# Changes to an antibody Fv against the ribonuclease P protein component

The starting antibody covered an exposed strand, the loop following it and the nearby C-terminus of the ribonuclease P protein component from Chloroflexota. All structures and binding effects were computed, and none was measured. Residues were numbered sequentially along each chain.

Target: MEKKFRLRKSKDFLQFRSGRKTYSDQLLRILFRFNCTSFSRVGFSVGKNVGNAVTRNRIKRRLREIVVLSDLLSSFQGDLIIIAKPNSGKSSFDDIRNSLISLVKRI

Starting Fv: VH: QVQLQQPGAELVKPGASVRLSCKASGYTFTKYAMYWVRQRPGQGLQSIGGILPKIGETNFNERFKTKATLTVDKSSSIAYLQLNSLTSEDSAVYYCTRMKKTEYGYTLAYWGQGTLVTVSA VL: DIQMTQTTSSLSASLGDRVTISCRASQDIDGNVNWYQQKPDGTVKLLIYYASSLASGVSSRFSGSGSGTDYSLTIKNLEQEDIATYFCQQDGSDPMTFGGGTKLEIK

Computed backbone of the complex, before any changes:
């Protein structure tokens, strides 16, 4: 995934402290902000509450893979932060994928 | 075919507010963002901001944050731009425009004919 | 905000000529530039998106080029209906911003 489609810098995440929409289920939480650019961006937040470093890296890889394979950035216009909840550390790839797709459909 | 219908003109007094309409047809209104752009006499285009009709989320050019309010009526497929505390500097043509999906994302491909707002002292 | 500058505010040319309209961004915008035609009656039409891609239904007499901060629109074989004001616009960064426009007249 090209760097221009990524929210990577601390200032990118700070924008989400206000003026955002939030959607959640048992596995994930998403934060969404409408932007006026021609393309969408995505960031990932997988905290220590999800598991050890191996688990966190696996979940982050799965989320990135779902974004690419589902062409997720073309289904909304804006900036999206995907936050993994603790239950995602024990969940299957398909459960995480269905969760993310379902949450993004709400945008 | 996508159509964005705007009234041709509005005459308003300084200090008042006005609400400009943009009636959309030919597509699913809640699927695409609506943007607003203004053009003062003899000048270029200025982006005001946009709204996602489905969820009501907005994004404003900072210079218009207190001047403008964006809303929609989903059942009627109408987008609204409200302008507050009007001065002669607000006299302009106001366009609504809708994104079209491209291979690179989205671009402003569909435009209304514009509403001429005249703020007369 | 990214400033888009069209230093030529008006341009006169003859039927059949080739003209080039320039646009400069205040920072690198990675090809995220669109071009619009505004006819004298106020009608606005997208001509070029993403620096060089021709919009649907637009004559191949129009072309766009450029990279980094410097972009241009070329109109070849000028026709009477090309009398208009031409605007560049960036959509790589919020807020979207437009150039001041270049008015094309046929002498």
């Amino acid at each position: 995934m090209e760097k221009k489609f990524r929210l990577r810098k601390s200032k990118d995440f700070l924008q989400f402290r206000s003026g955002r929409k939030t959607y959640s289920d048992q596995l994930l939480r998403i934060l969404f902000r409408f932007n006026c650019t021609s393309f969408s961006r995505v960031g990932f937040s997988v905290g220590k509450n999800v598991g050890n470093a191996v688990t966190r890296n696996r979940i982050k890889r799965r989320l990135r893979e779902i974004v690419v394979l589902s062409d997720l950035l073309s289904s909304f216009q804006g900036d999206l932060i995907i936050i993994a909840k603790p239950n995602s550390g024990k969940s299957s790839f398909d459960d995480i994928r269905n969760s993310l797709i379902s949450l993004v459909k709400r945008i | 075919q996508v159509q964005l219908q705007q009234p041709g003109a509005e005459l308003v007094k300084p200090g008042a507010s006005v609400r400009l309409s943009c009636k959309a047809s030919g597509y699913t209104f809640t699927k695409y963002a609506m943007y607003w752009v203004r053009q003062r006499p003899g000048q270029g285009l200025q982006s005001i901001g946009g709204i996602l009709p489905k969820i009501g989320e907005t994004n404003f050019n900072e210079r218009f944050k207190t001047k403008a309010t964006l809303t929609v009526d989903k059942s009627s497929s109408i987008a609204y731009l409200q302008l507050n505390s009007l001065t002669s500097e607000d006299s302009a043509v106001y366009y609504c425009t809708r994104m079209k999906k491209t291979e690179y994302g989205y671009t402003l491909a569909y435009w209304g004919q514009g509403t001429l707002v005249t703020v007369s002292a | 905000d990214i400033q888009m500058t069209q230093t030529t505010s008006s341009l006169s040319a003859s039927l059949g000529d080739r003209v080039t309209i320039s646009c400069r961004a205040s920072q690198d915008i990675d090809g995220n530039v669109n071009w619009y035609q505004q006819k004298p009656d106020g009608t606005v039409k997208l001509l070029i998106y993403y620096a060089s891609s021709l919009a649907s239904g637009v004559s191949s007499r129009f072309s766009g080029s450029g990279s980094g901060t410097d972009y241009s629109l070329t109109i070849k074989n000028l026709e009477q209906e090309d009398i208009a004001t031409y605007f560049c616009q960036q959509d790589g960064s919020d807020p979207m911003t437009f150039g001041g426009g270049t008015k094309l007249e046929i002498k």

The starting Fv was the first reference, and each variant was built on and compared with the reference of the time.

## Heavy-chain p.Tyr35Thr/p.Gly50Tyr

This pair was predicted to be strongly deleterious. In the reference, Tyr35 in CDR-H1 lay against target Phe34 and Cys36, while Gly50 in CDR-H2 grazed Phe34. The variant could not be placed reliably on the target, so its contacts were unknown. Removing one ring and inserting another may have spoiled the fit around target Phe34.

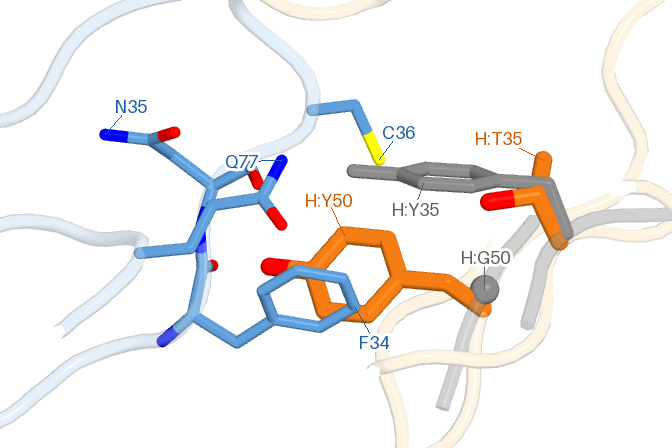
Heavy-chain p.Tyr35Thr/p.Gly50Tyr laid onto the earlier pose near target Phe34 and Cys36, with old side chains gray, new ones orange and target residues blue. Throughout, dashed lines are the polar contacts of just the one model drawn; only those that persist from model to model count as bonds in the text.

## Heavy-chain p.Glu57Leu and light-chain p.Asp94Ala

Predicted affinity rose sharply, making this variant the reference. Heavy-chain Glu57 in CDR-H2 had rested on target Lys21 and Phe34, whereas leucine spread over Arg20, Lys21, Phe32 and Arg33. Neighboring heavy-chain Ile55 also reached Lys21. Leucine plausibly suited the aromatic surface and the nonpolar stems of the basic side chains.

In CDR-L3, Ala94 gave up the aspartate's packing on target Asn35 and Cys36 and its hydrogen bond to the Cys36 backbone. Those contacts seemed dispensable, although neither change was tested alone.

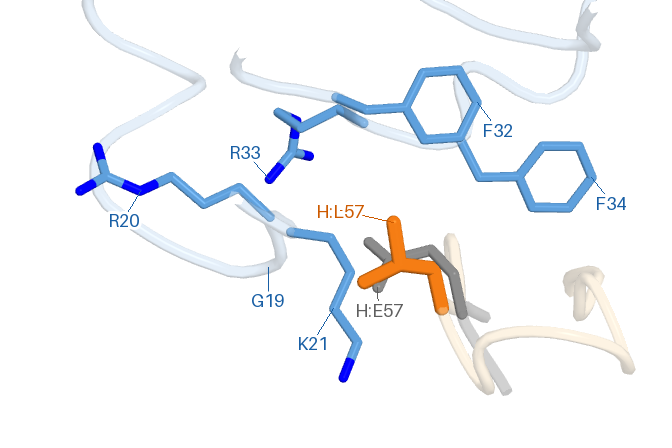
Heavy-chain p.Glu57Leu beside target Arg20, Lys21, Phe32 and Arg33.

## Heavy-chain p.Leu57Lys/p.Lys101Arg

The predicted effect was strongly negative. Leu57 had covered its target patch, and Lys101 in CDR-H3 had touched target Ser74 and hydrogen-bonded to its backbone. No dependable binding geometry emerged for the variant. A lysine facing target Arg20, Lys21 and Arg33 may have been repelled.

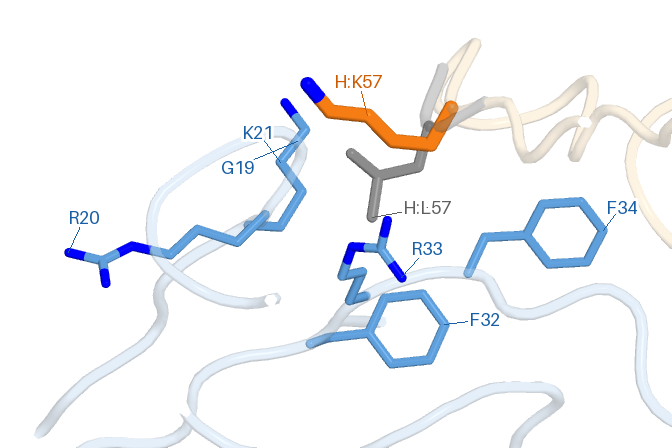
Heavy-chain p.Leu57Lys near target Arg20, Lys21 and Arg33.

## Heavy-chain p.Tyr106Trp and light-chain p.Gly92Tyr

These changes were predicted to be beneficial and were carried forward. In CDR-H3, Trp106 kept the tyrosine's backbone-to-backbone hydrogen bond with target Ser38 and its contact with Gln77, and added packing on Ser38. In CDR-L3, Gly92 had only brushed the target loop, but tyrosine settled against Phe39. Either enlarged side chain could have helped by burying more surface.

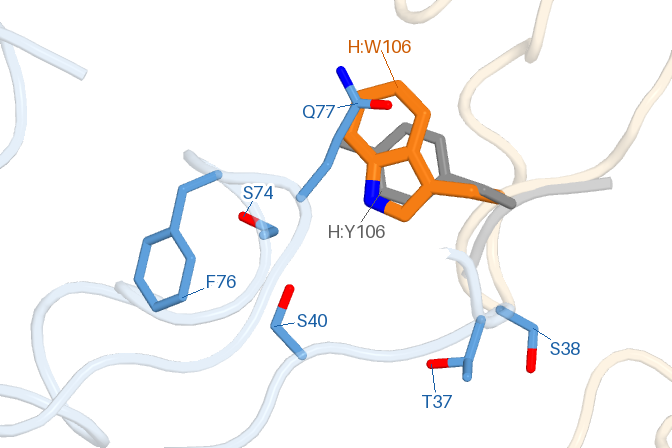
Heavy-chain p.Tyr106Trp beside target Ser38 and Gln77.

## Heavy-chain p.Leu57Glu/p.Lys101Leu/p.Trp106Arg

Predicted affinity fell steeply. Glu57 formed a salt bridge with target Lys21 but abandoned the rest of leucine's patch, which by then included Gly19 and Phe34. Leu101 still touched target Ser74. Arg106 kept the tryptophan's contacts and added hydrogen bonds to the backbone of target Leu73, Ser74 and Phe76.

Meanwhile, light-chain Asp30 lost its salt bridge with target Lys4, and light-chain Asn32 its hydrogen bond to Ser38. The new polar bonds, which carry a cost in shedding water, apparently did not offset the losses.

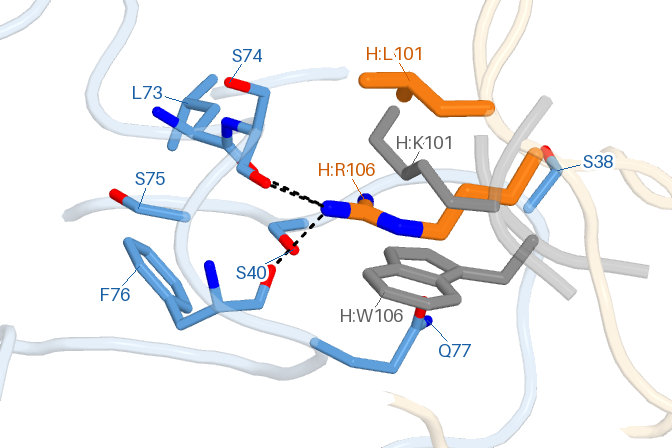
Heavy-chain p.Lys101Leu/p.Trp106Arg near target Leu73, Ser74, Phe76 and Gln77.

## Heavy-chain p.Lys54Asn and light-chain p.Tyr92Asp

The combination was predicted to be highly deleterious. Heavy-chain Lys54 in CDR-H2 had hydrogen-bonded to the backbone of target Lys105 and Ile107 and leaned on Ile107. The shorter asparagine kept only the bond to Ile107. Light-chain Asp92 scarcely reached target Phe39, and light-chain bonds to Lys4 and Ser38 disappeared. Both edges of the interface seemed to loosen.

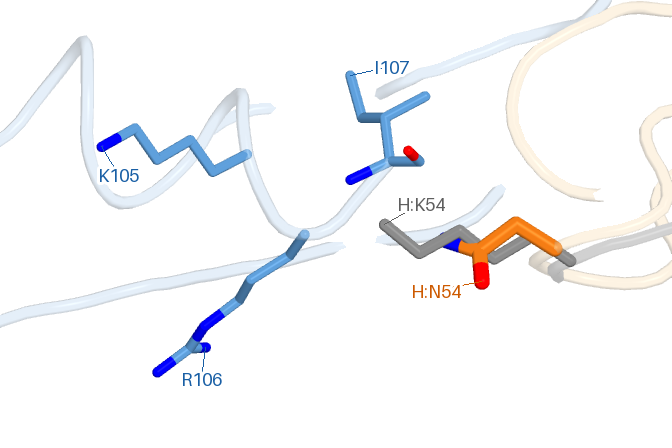
Heavy-chain p.Lys54Asn beside target Lys105 and Ile107.

## Heavy-chain p.Lys54Tyr and light-chain p.Asp30Tyr/p.Tyr92Trp

With these three changes, predicted affinity fell. Heavy-chain Tyr54 still lay on target Ile107 but made neither of lysine's hydrogen bonds. In CDR-L1, Tyr30 lost the aspartate's salt bridge with target Lys4 and found no lasting partner. Light-chain Trp92 kept target Phe39 and added Lys4, which apparently did not compensate for the lost polar contacts.

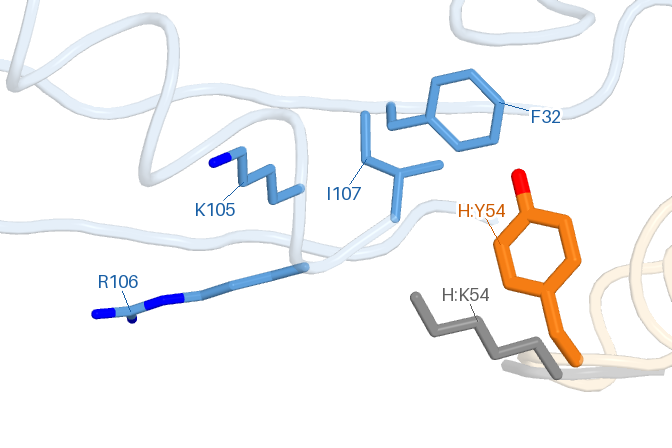
Heavy-chain p.Lys54Tyr near target Lys105 and Ile107.

## Heavy-chain p.Ile55Phe/p.Leu57Tyr

Two aromatic replacements in CDR-H2 had a large negative predicted effect. Ile55 had touched target Lys21, Phe32 and Ile107, but phenylalanine retained only Ile107. Tyr57 gained a hydrogen bond to target Tyr23, yet kept only Lys21 and Phe32 from leucine's patch. Heavy-chain Lys54 also lost its bond to target Lys105. The rigid rings probably fitted less closely than the branched side chains.

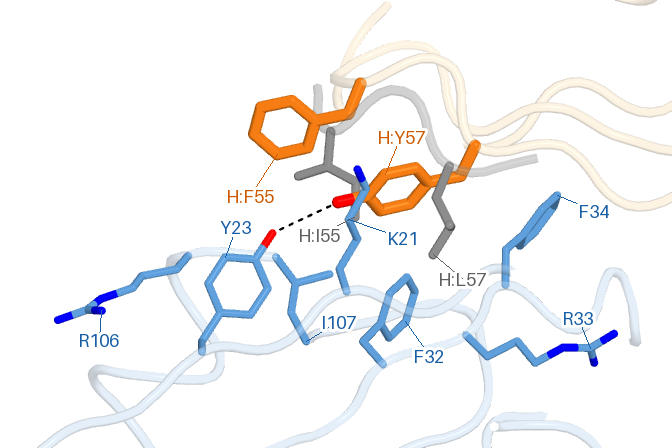
Heavy-chain p.Ile55Phe/p.Leu57Tyr near target Lys21, Tyr23, Phe32 and Ile107.

## Heavy-chain p.Leu52Tyr/p.Met99Glu

This variant was predicted to be strongly deleterious. Leu52 in CDR-H2 had sat against target Phe32 and Phe34, while Met99 in CDR-H3 had skimmed Gln77. The variant's placement was too uncertain to assign contacts. Crowding by tyrosine and burial of the glutamate's charge were both possible causes.

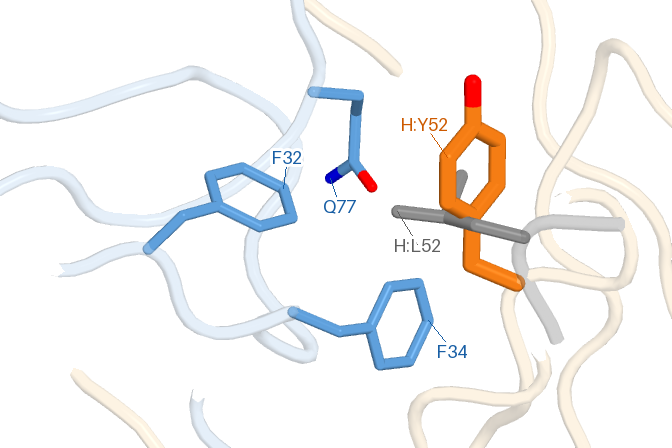
Heavy-chain p.Leu52Tyr near target Phe32 and Phe34.

## Heavy-chain p.Ala33Val/p.Leu52Tyr

Predicted affinity dropped far below the reference. In CDR-H1, Val33 kept alanine's contact with target Phe34 and added Gln77. Tyr52 held target Phe32 but exchanged Phe34 for Ile107. Both variants containing Tyr52 fared poorly, suggesting little room there, though each carried a second change.

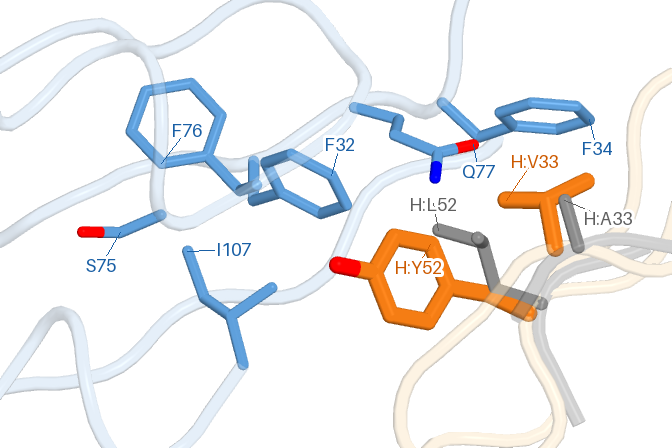
Heavy-chain p.Ala33Val/p.Leu52Tyr beside target Phe32, Phe34, Gln77 and Ile107.

## Light-chain p.Gly31Asn/p.Ala94Ser

The predicted effect was positive, and this became the reference. Position 31 in CDR-L1 had no persistent target contact before or after, and Ser94, like alanine, only grazed target Asn35, Cys36 and Thr37. Nearby, light-chain Asn32 gained packing on target Phe39, and light-chain Met96 on Cys36. The benefit may have come indirectly, through loop shape.

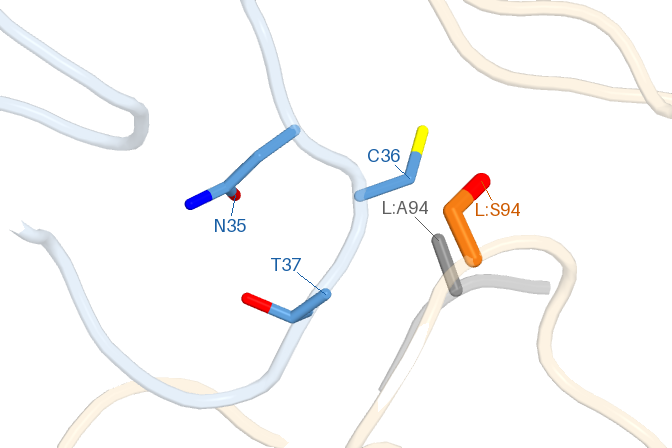
Light-chain p.Ala94Ser beside target Asn35, Cys36 and Thr37.

## Heavy-chain p.Ala33Val/p.Tyr104Asn and light-chain p.Ser93Gln

Together these had a strongly negative predicted effect. Their own contacts hardly altered: heavy-chain position 33 stayed on target Phe34, heavy-chain 104 in CDR-H3 still brushed Ser38, and light-chain 93 in CDR-L3 brushed Thr37. However, heavy-chain Leu52 lost target Phe34 and Gln77, and heavy-chain Leu57 lost Arg33. Valine may have crowded CDR-H2, since position 52 lost Phe34 in both Val33 variants.

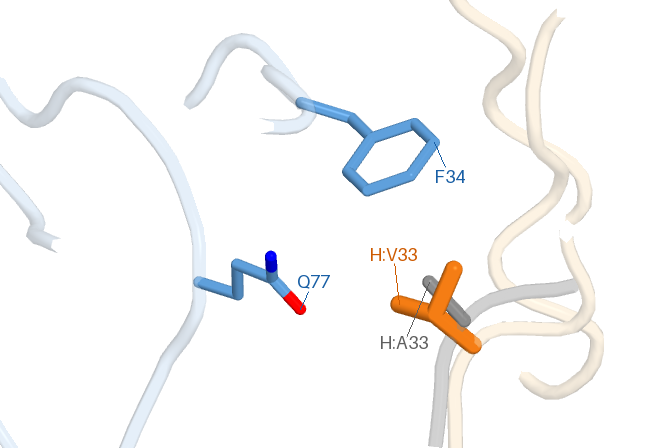
Heavy-chain p.Ala33Val beside target Phe34 and Gln77.

## Heavy-chain p.Lys54Glu/p.Trp106His

A large fall in predicted affinity followed. Glu54 lost lysine's contacts with target Lys105 and Ile107, and heavy-chain Ile55 also came off Ile107. A carboxylate cannot donate hydrogen bonds to backbone carbonyls and may have been repelled by the target's C-terminus. The smaller His106 kept the backbone bond to target Ser38 and the Gln77 contact, but no longer packed against Ser38.

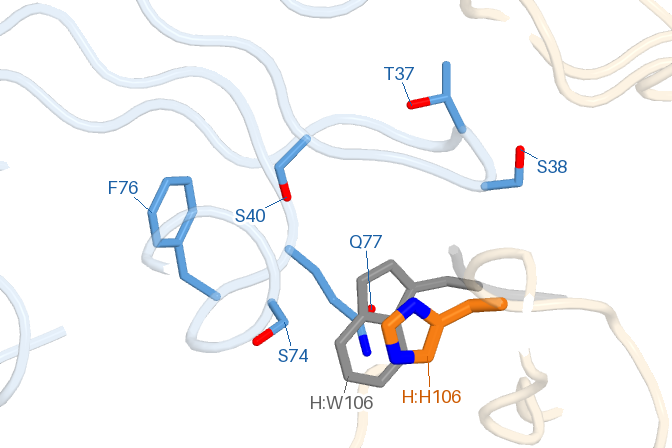
Heavy-chain p.Trp106His near target Ser38 and Gln77.

## Heavy-chain p.Tyr32Gln and light-chain p.Val33Leu/p.Ala55Glu

Predicted affinity rose, and all three changes entered the reference. Heavy-chain Gln32 in CDR-H1 lost the tyrosine's faint contact with target Gln77. Light-chain positions 33 in CDR-L1 and 55 in CDR-L2 made no stable target contact in either form. Heavy-chain Leu57 regained target Gly19, but the contacts offered no clear explanation.

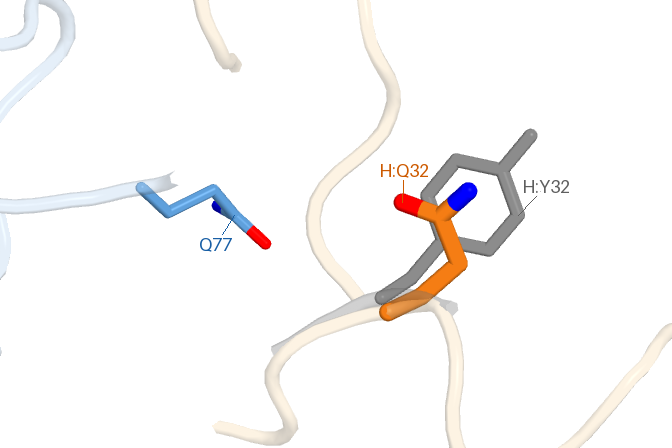
Heavy-chain p.Tyr32Gln near target Gln77.

## Heavy-chain p.Ile51Val/p.Leu57Tyr

This CDR-H2 pair was predicted to be markedly deleterious. Val51, like isoleucine, only skimmed target Phe34. Tyr57 kept most of leucine's patch, apart from Arg20, and hydrogen-bonded to the backbone of target Gly19. However, heavy-chain Ile55 lost target Lys21, Phe32 and Ile107. As in the earlier Tyr57 variant, the ring may have displaced its neighbor.

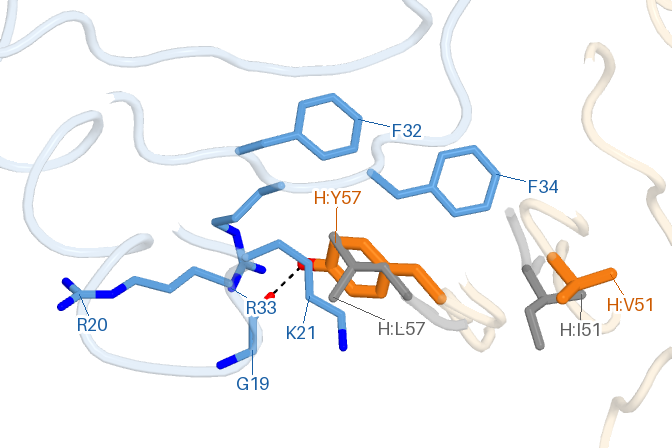
Heavy-chain p.Ile51Val/p.Leu57Tyr beside target Gly19, Lys21, Phe32 and Phe34.

## The final design and the target's preferences

The best design combined heavy-chain p.Tyr32Gln/p.Glu57Leu/p.Tyr106Trp with light-chain p.Gly31Asn/p.Val33Leu/p.Ala55Glu/p.Gly92Tyr/p.Asp94Ser. Its predicted affinity was far above that of the starting Fv, and its interface was modelled with confidence.

Final Fv: VH: QVQLQQPGAELVKPGASVRLSCKASGYTFTKQAMYWVRQRPGQGLQSIGGILPKIGLTNFNERFKTKATLTVDKSSSIAYLQLNSLTSEDSAVYYCTRMKKTEYGWTLAYWGQGTLVTVSA VL: DIQMTQTTSSLSASLGDRVTISCRASQDIDNNLNWYQQKPDGTVKLLIYYASSLESGVSSRFSGSGSGTDYSLTIKNLEQEDIATYFCQQDYSSPMTFGGGTKLEIK

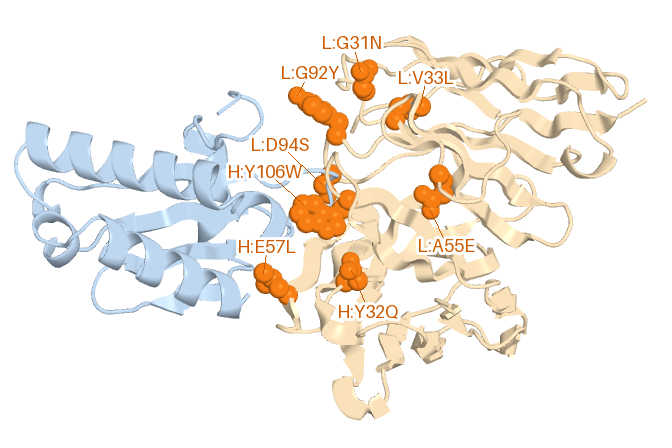
The whole final complex, with the target pale blue, the binder pale orange and side chains that differ from the start as orange spheres.

Because changes always came in groups, preferences at single positions remained inferences. Around target Lys21, Phe32 and Phe34, the predictions favored branched aliphatic side chains at heavy-chain Leu52, Ile55 and Leu57, with a small Ala33 alongside. At the target's C-terminus, they favored the long, positively charged hydrogen-bond donor of heavy-chain Lys54.

Along the target loop, they favored aromatic side chains: heavy-chain Tyr35 on Cys36, heavy-chain Trp106 on Ser38 and Gln77, and light-chain Tyr92 on Phe39. The better designs also kept light-chain Asp30 paired with target Lys4, hydrogen bonds from light-chain Asn32 and Asp91 to Ser38, and a small neutral residue at light-chain 94.

The predictions argued against rings at heavy-chain 50, 52, 55 and 57, either charge at 57, extra bulk at 33, and replacing Lys54. New hydrogen bonds or salt bridges did not rescue variants that gave up close packing over the target's strands.